Researcher: A phenylalanine in a loop just beyond a helix marks this site on a bacterial DUF4242 domain-containing protein. The binder is a nanobody, numbered sequentially along its chain.

Target: MPQFVIEREMPGAGKLGPEELKGASQGSCNVLRELGPEIQWVHSYVTDDKIYCVYRAPSEELIRKHAVTAGFPANSIAQVRATIDPTTAE

Starting nanobody: QVQLAESGGGLVQPGGSLRLSCSASGGDFRKYSLGWYRQAPGKQRELVASIDMYDGTDTNYADSVKGRFTISRDNVEKRVYLEMNNLKPEDTAVYYCNARNFFGSYWGQGTQVTVSS

Modeller: That is the target's Phe72, which joins Met10, Ala24 and Ile51 in a hydrophobic patch around the binder's Phe102. The binder's CDR2 lies along the helix bearing Arg64 and Val68. All structures and outcomes here are computed, with no experimental check.

Researcher: The binder's Phe103, in CDR3, rests against the target's Leu16. What does F103L do?

Modeller: Predicted affinity is about the same, so the parent sequence, the best so far, stays. Leucine keeps that contact, suggesting a ring is optional here.

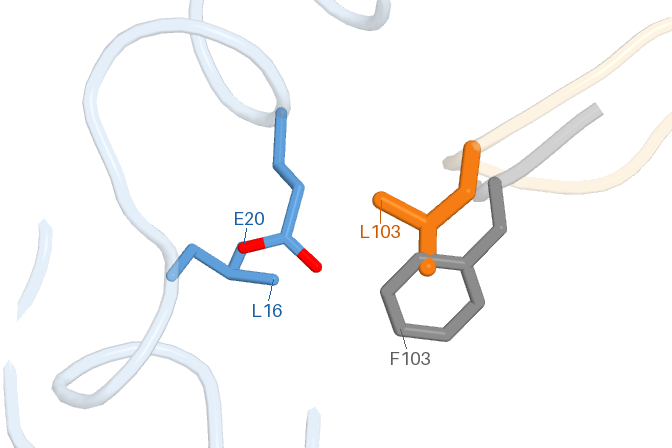
F103L near Leu16 and Glu20, with the old side chain gray, the new one orange and target residues blue. Dashes in these pictures mark polar contacts in a single prediction; the discussion ignores those that don't recur across predictions.

Researcher: And Y54G, at a CDR2 tyrosine with no lasting target contact?

Modeller: It comes out ahead in the prediction and is carried forward. Glycine makes no steady contact either, so contacts offer no explanation. It may let the loop bend more comfortably.

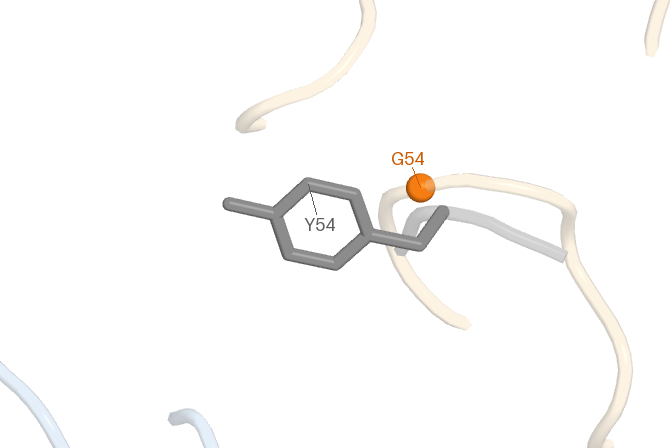
Y54G, with no target residue close enough to draw.

Researcher: What about I51Y/M53L/R100L? The binder's Ile51 grazes Val68, its Met53 lies against Gly71, Phe72 and Pro73, and its Arg100 touches Ala70 and forms a salt bridge with Glu34.

Modeller: The predicted effect is strongly negative, and the binder cannot be placed reliably. Losing the salt bridge or crowding position 51 could contribute, but the substitutions cannot be separated.

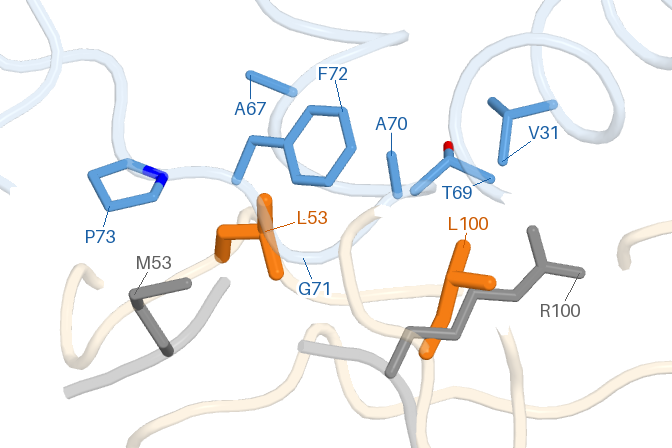
M53L and R100L laid onto the parent's pose, near Ala70, Gly71, Phe72 and Pro73.

Researcher: In S33H/D52L/F102L, CDR1's Ser33 starts out hydrogen-bonded to the target's Val68 backbone, Asp52 leans on Val68, and Phe102 fills the hydrophobic patch. How does it fare?

Modeller: The variant is expected to be a much weaker binder, with no dependable pose. Leucine may underfill the patch, or histidine may crowd the helix.

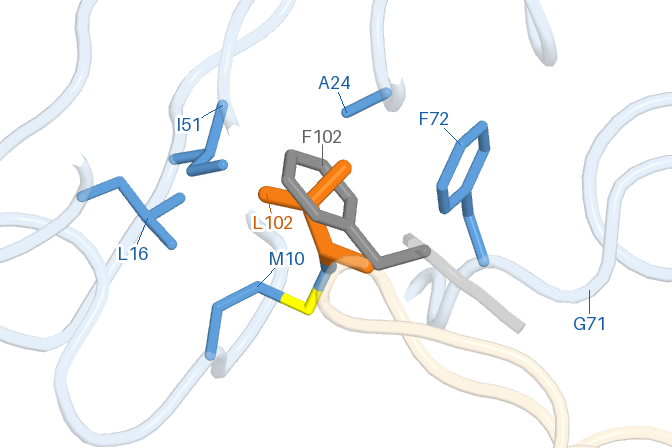
F102L among the target's Met10, Leu16, Ala24, Ile51 and Phe72.

Researcher: CDR3's Asn101 only brushes the target's Ala70, Gly71 and Phe72. What happens with N101F?

Modeller: It comes out behind in the prediction, and its placement is uncertain. A bulky ring might distort the loop that presents Phe102.

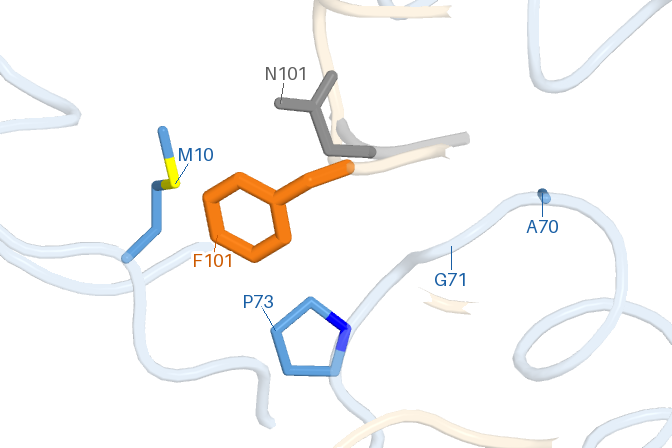
N101F near the target's Met10, Ala70, Gly71 and Pro73.

Researcher: And I51V/R100D/F102I, changing the binder's light contact with Val68, its salt bridge to Glu34 and its ring in the patch?

Modeller: Predicted affinity decreases sharply, and no convincing pose emerges. Aspartate could repel Glu34 and isoleucine lacks a flat aromatic face, though neither effect is isolated.

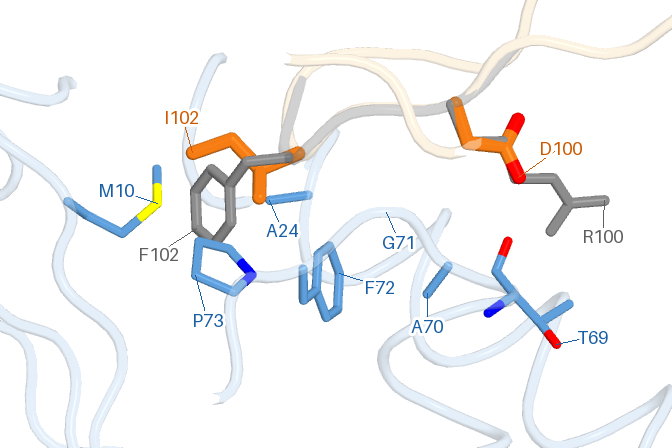
F102I and R100D laid onto the parent's pose, near Met10, Ala24, Ala70 and Phe72.

Researcher: CDR2's Asp58, salt-bridged to the target's Arg64 at the start, now simply rests against it. What does D58Y bring?

Modeller: The modelled interface improves, and this becomes the parent sequence. Tyrosine also lies against Arg64, plausibly offering a broader surface to its long side chain and flat charged tip. The binder's Ser33 gains a hydrogen bond to the Gly71 backbone, while its Tyr37 loses one to Glu34.

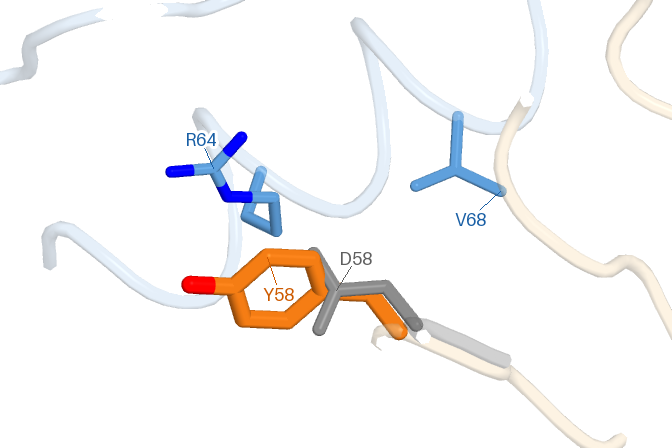
D58Y beside the target's Arg64 and Val68.

Researcher: Ser105 in CDR3 has no steady contact with the target. How about S105D?

Modeller: The predicted effect is positive, so the substitution is kept. Aspartate also stays clear of the target, and the bond from Ser33 to Gly71 disappears. The contacts do not account for the gain.

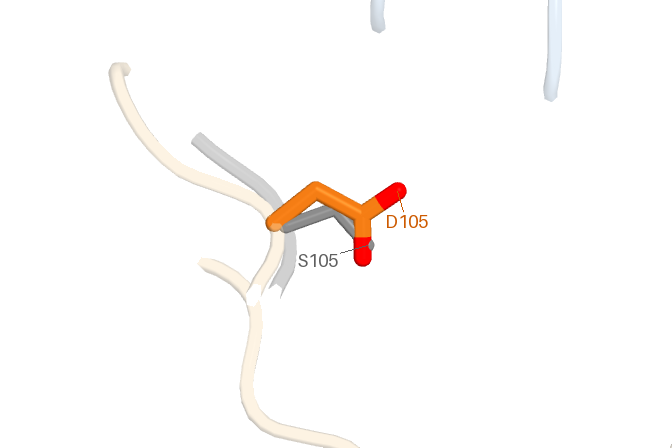
S105D, with no target residue within drawing range.

Researcher: What does Y58E do where the binder's tyrosine lies against Arg64?

Modeller: Predicted affinity decreases. Glutamate only skims Arg64 and Val68. The binder's Tyr37 regains Glu34, but Phe102 loses a backbone hydrogen bond that the parent makes with Gly71. An opposite charge apparently cannot replace the ring's packing.

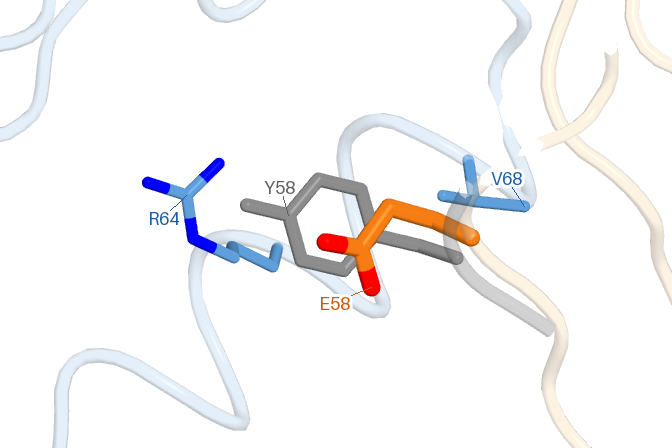
Y58E beside the target's Arg64 and Val68.

Researcher: Take Y58N/R100I/F102D. In the parent, Tyr58 meets Arg64, Arg100 touches Ala70 and hydrogen-bonds to the Thr69 backbone, and Phe102 occupies the patch.

Modeller: That variant falls far behind in the prediction, without a trustworthy pose. Burying a charge among hydrophobic residues is usually costly, and isoleucine cannot supply arginine's side-chain hydrogen bond. Any of the substitutions could be responsible.

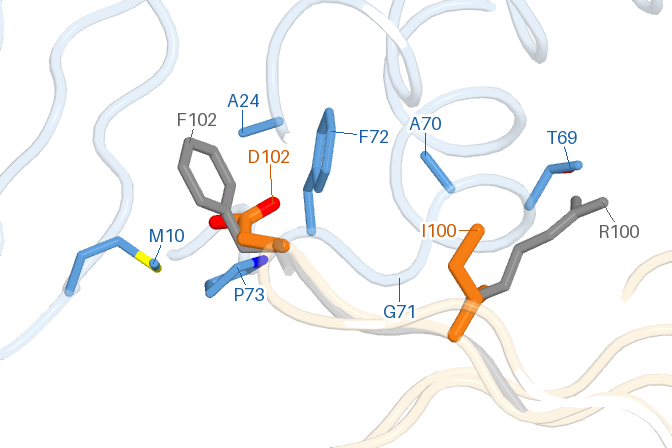
F102D and R100I laid onto the parent's pose, near Met10, Ala24, Thr69 and Phe72.

Researcher: And Y58D alone, exchanging the ring against Arg64 for the original aspartate?

Modeller: The modelled interface deteriorates greatly. Aspartate hardly reaches Arg64 or Val68. As with glutamate, lost packing seems the likeliest cause.

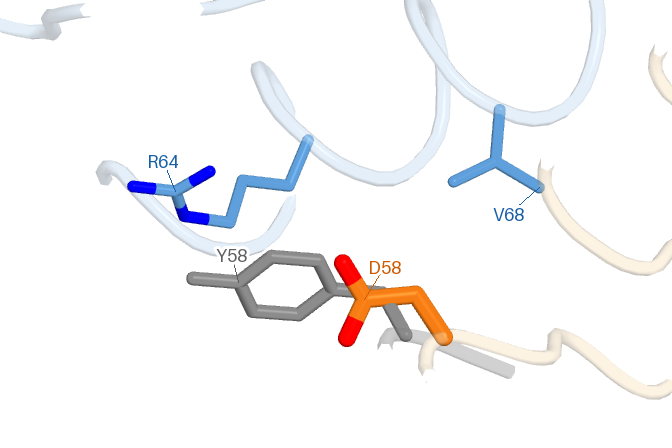
Y58D next to the target's Arg64 and Val68.

Researcher: What of K31D/S50G/T57R? The binder's Lys31 in CDR1 and Thr57 in CDR2 make no steady contact, and its Ser50 grazes Val68 and Thr69.

Modeller: This is expected to be a stronger binder, and all three substitutions are carried forward. Asp31 and Arg57 stay off the target, while Gly50 brushes only Val68. Glycine may leave room for the helix, or the altered charges may help, but none can be credited alone.

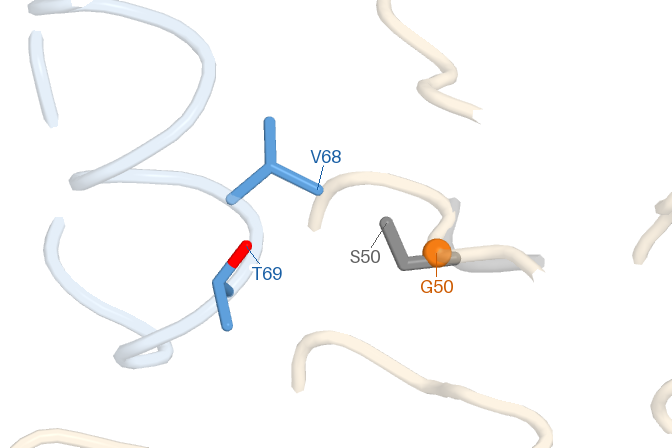
S50G near the target's Val68 and Thr69.

Researcher: How does S33A/G50S/Y58E compare, given that Ser33 bonds to the target's Val68 backbone, Gly50 skims Val68 and Tyr58 rests on Arg64?

Modeller: The predicted effect is heavily negative. Ala33 has no hydroxyl to make that bond, Ser50 grazes Val68 and Thr69, and Glu58 settles against Val68 instead of Arg64. The bonds from Arg100 to Thr69 and Phe102 to Gly71 also vanish, suggesting a shifted fit despite new contacts with the target's Val31 and Glu34.

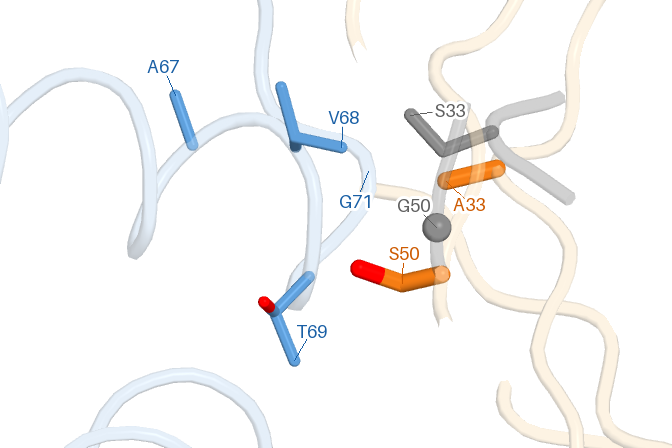
S33A and G50S near the target's Ala67, Val68, Thr69 and Gly71.

Researcher: And S33A/G50A/D52T, at three binder positions that all meet Val68, with Ser33 bonding to its backbone?

Modeller: Predicted affinity decreases steeply. Thr52 still contacts Val68, but the alanines touch the target only lightly, and the bonds to the Val68 and Gly71 backbones are gone. New hydrogen bonds form to Glu34 and Thr69, while the binder's Lys66 approaches the target's like-charged Lys65. Losing serine's hydroxyl and filling position 50 are both suspects.

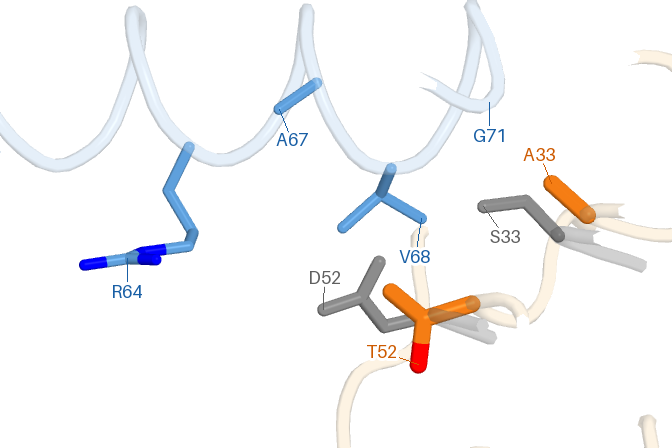
S33A and D52T near the target's Arg64, Ala67, Val68 and Gly71.

Researcher: What does M53L do by itself, where CDR2's methionine covers Gly71, Phe72 and Pro73?

Modeller: The prediction is essentially level, and the parent sequence stays. Leucine covers the same residues, so either hydrophobic side chain seems adequate. Phe102 loses its bond to Gly71 as Tyr37 gains one to Glu34, so that backbone bond alone probably does not decide the outcome.

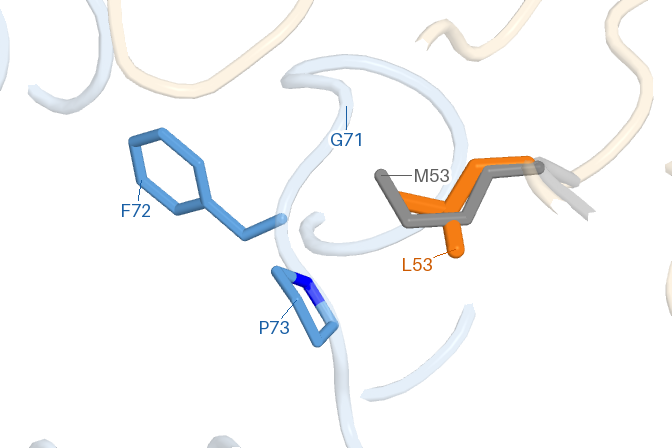
M53L against the target's Gly71, Phe72 and Pro73.

Researcher: Consider S33D/D52E/Y58R, changing the binder's hydrogen bond to Val68, its packing against that valine and its ring beside Arg64.

Modeller: It is expected to be a far weaker binder, and its position on the target is unresolved. Arginine could repel Arg64, and aspartate normally cannot donate a hydrogen bond as serine does. Their separate effects are unknown.

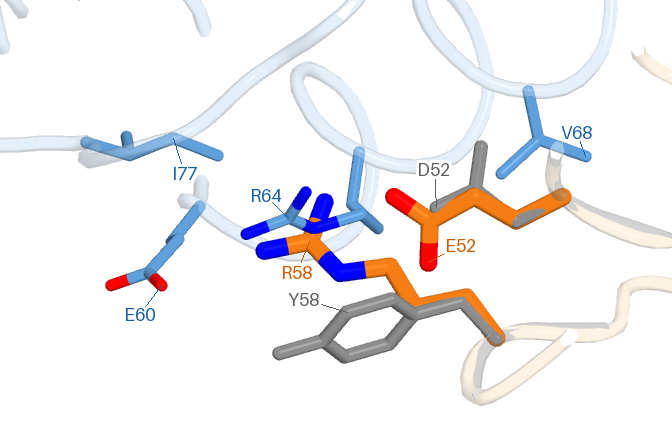
Y58R and D52E laid onto the parent's pose, near Glu60, Arg64, Val68 and Ile77.

Researcher: The binder's Ile51 has only a glancing contact with Val68. What about I51F?

Modeller: The modelled interface deteriorates badly, leaving no reliable pose. So slight a contact hardly explains this. The residue usually points into a nanobody's core, where a ring might displace CDR2.

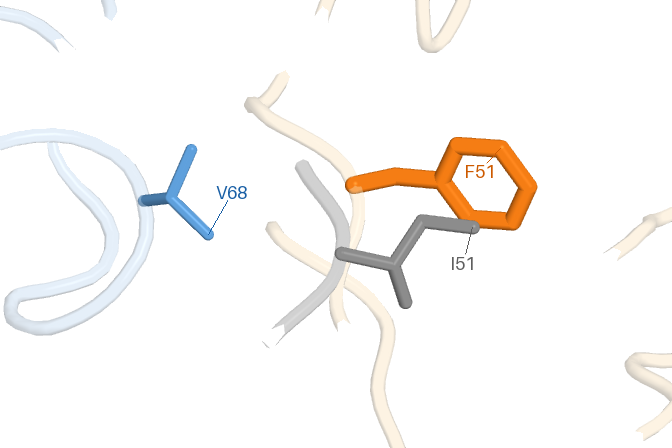
The binder's I51F near the target's Val68.

Researcher: Which design is best overall, and what does this target want?

Modeller: The best carries K31D/S50G/Y54G/T57R/D58Y/S105D. It comes out far ahead of the start in the prediction, with a confidently modelled interface.

Its sequence: QVQLAESGGGLVQPGGSLRLSCSASGGDFRDYSLGWYRQAPGKQRELVAGIDMGDGRYTNYADSVKGRFTISRDNVEKRVYLEMNNLKPEDTAVYYCNARNFFGDYWGQGTQVTVSS

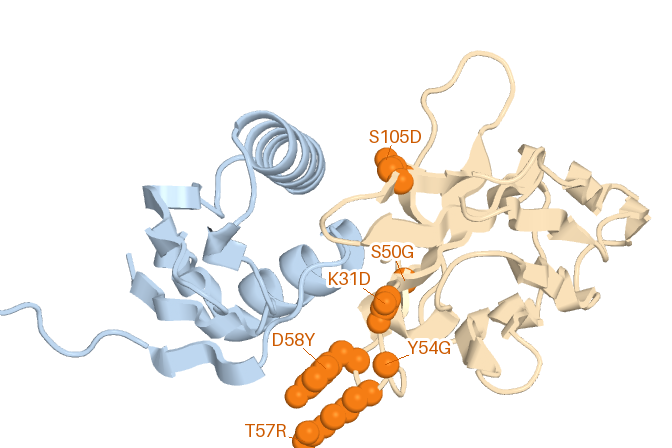
The whole final complex, with the target pale blue, the binder pale orange and side chains that differ from the start as orange spheres.

Modeller: The predictions favor phenylalanine at binder position 102 in the patch around Phe72, a hydrophobic residue at 103 against Leu16, and methionine or leucine at 53 over Gly71 to Pro73. Along the helix, they favor tyrosine at 58 against Arg64, with Ser33 and Arg100 bonding to the backbone, Asp52 against Val68 and framework Asn60 against Lys65. The case for Ser33, Asp52, Arg100 and Phe102 rests on contacts and combined substitutions, and Asn60 is never varied.

Away from direct contact, Gly54 and Asp105 are favored, as are Asp31 and Arg57 as a set with the lightly touching Gly50. The predictions argue against acidic residues at 58, despite the nearby arginine, and against phenylalanine at 51 or 101.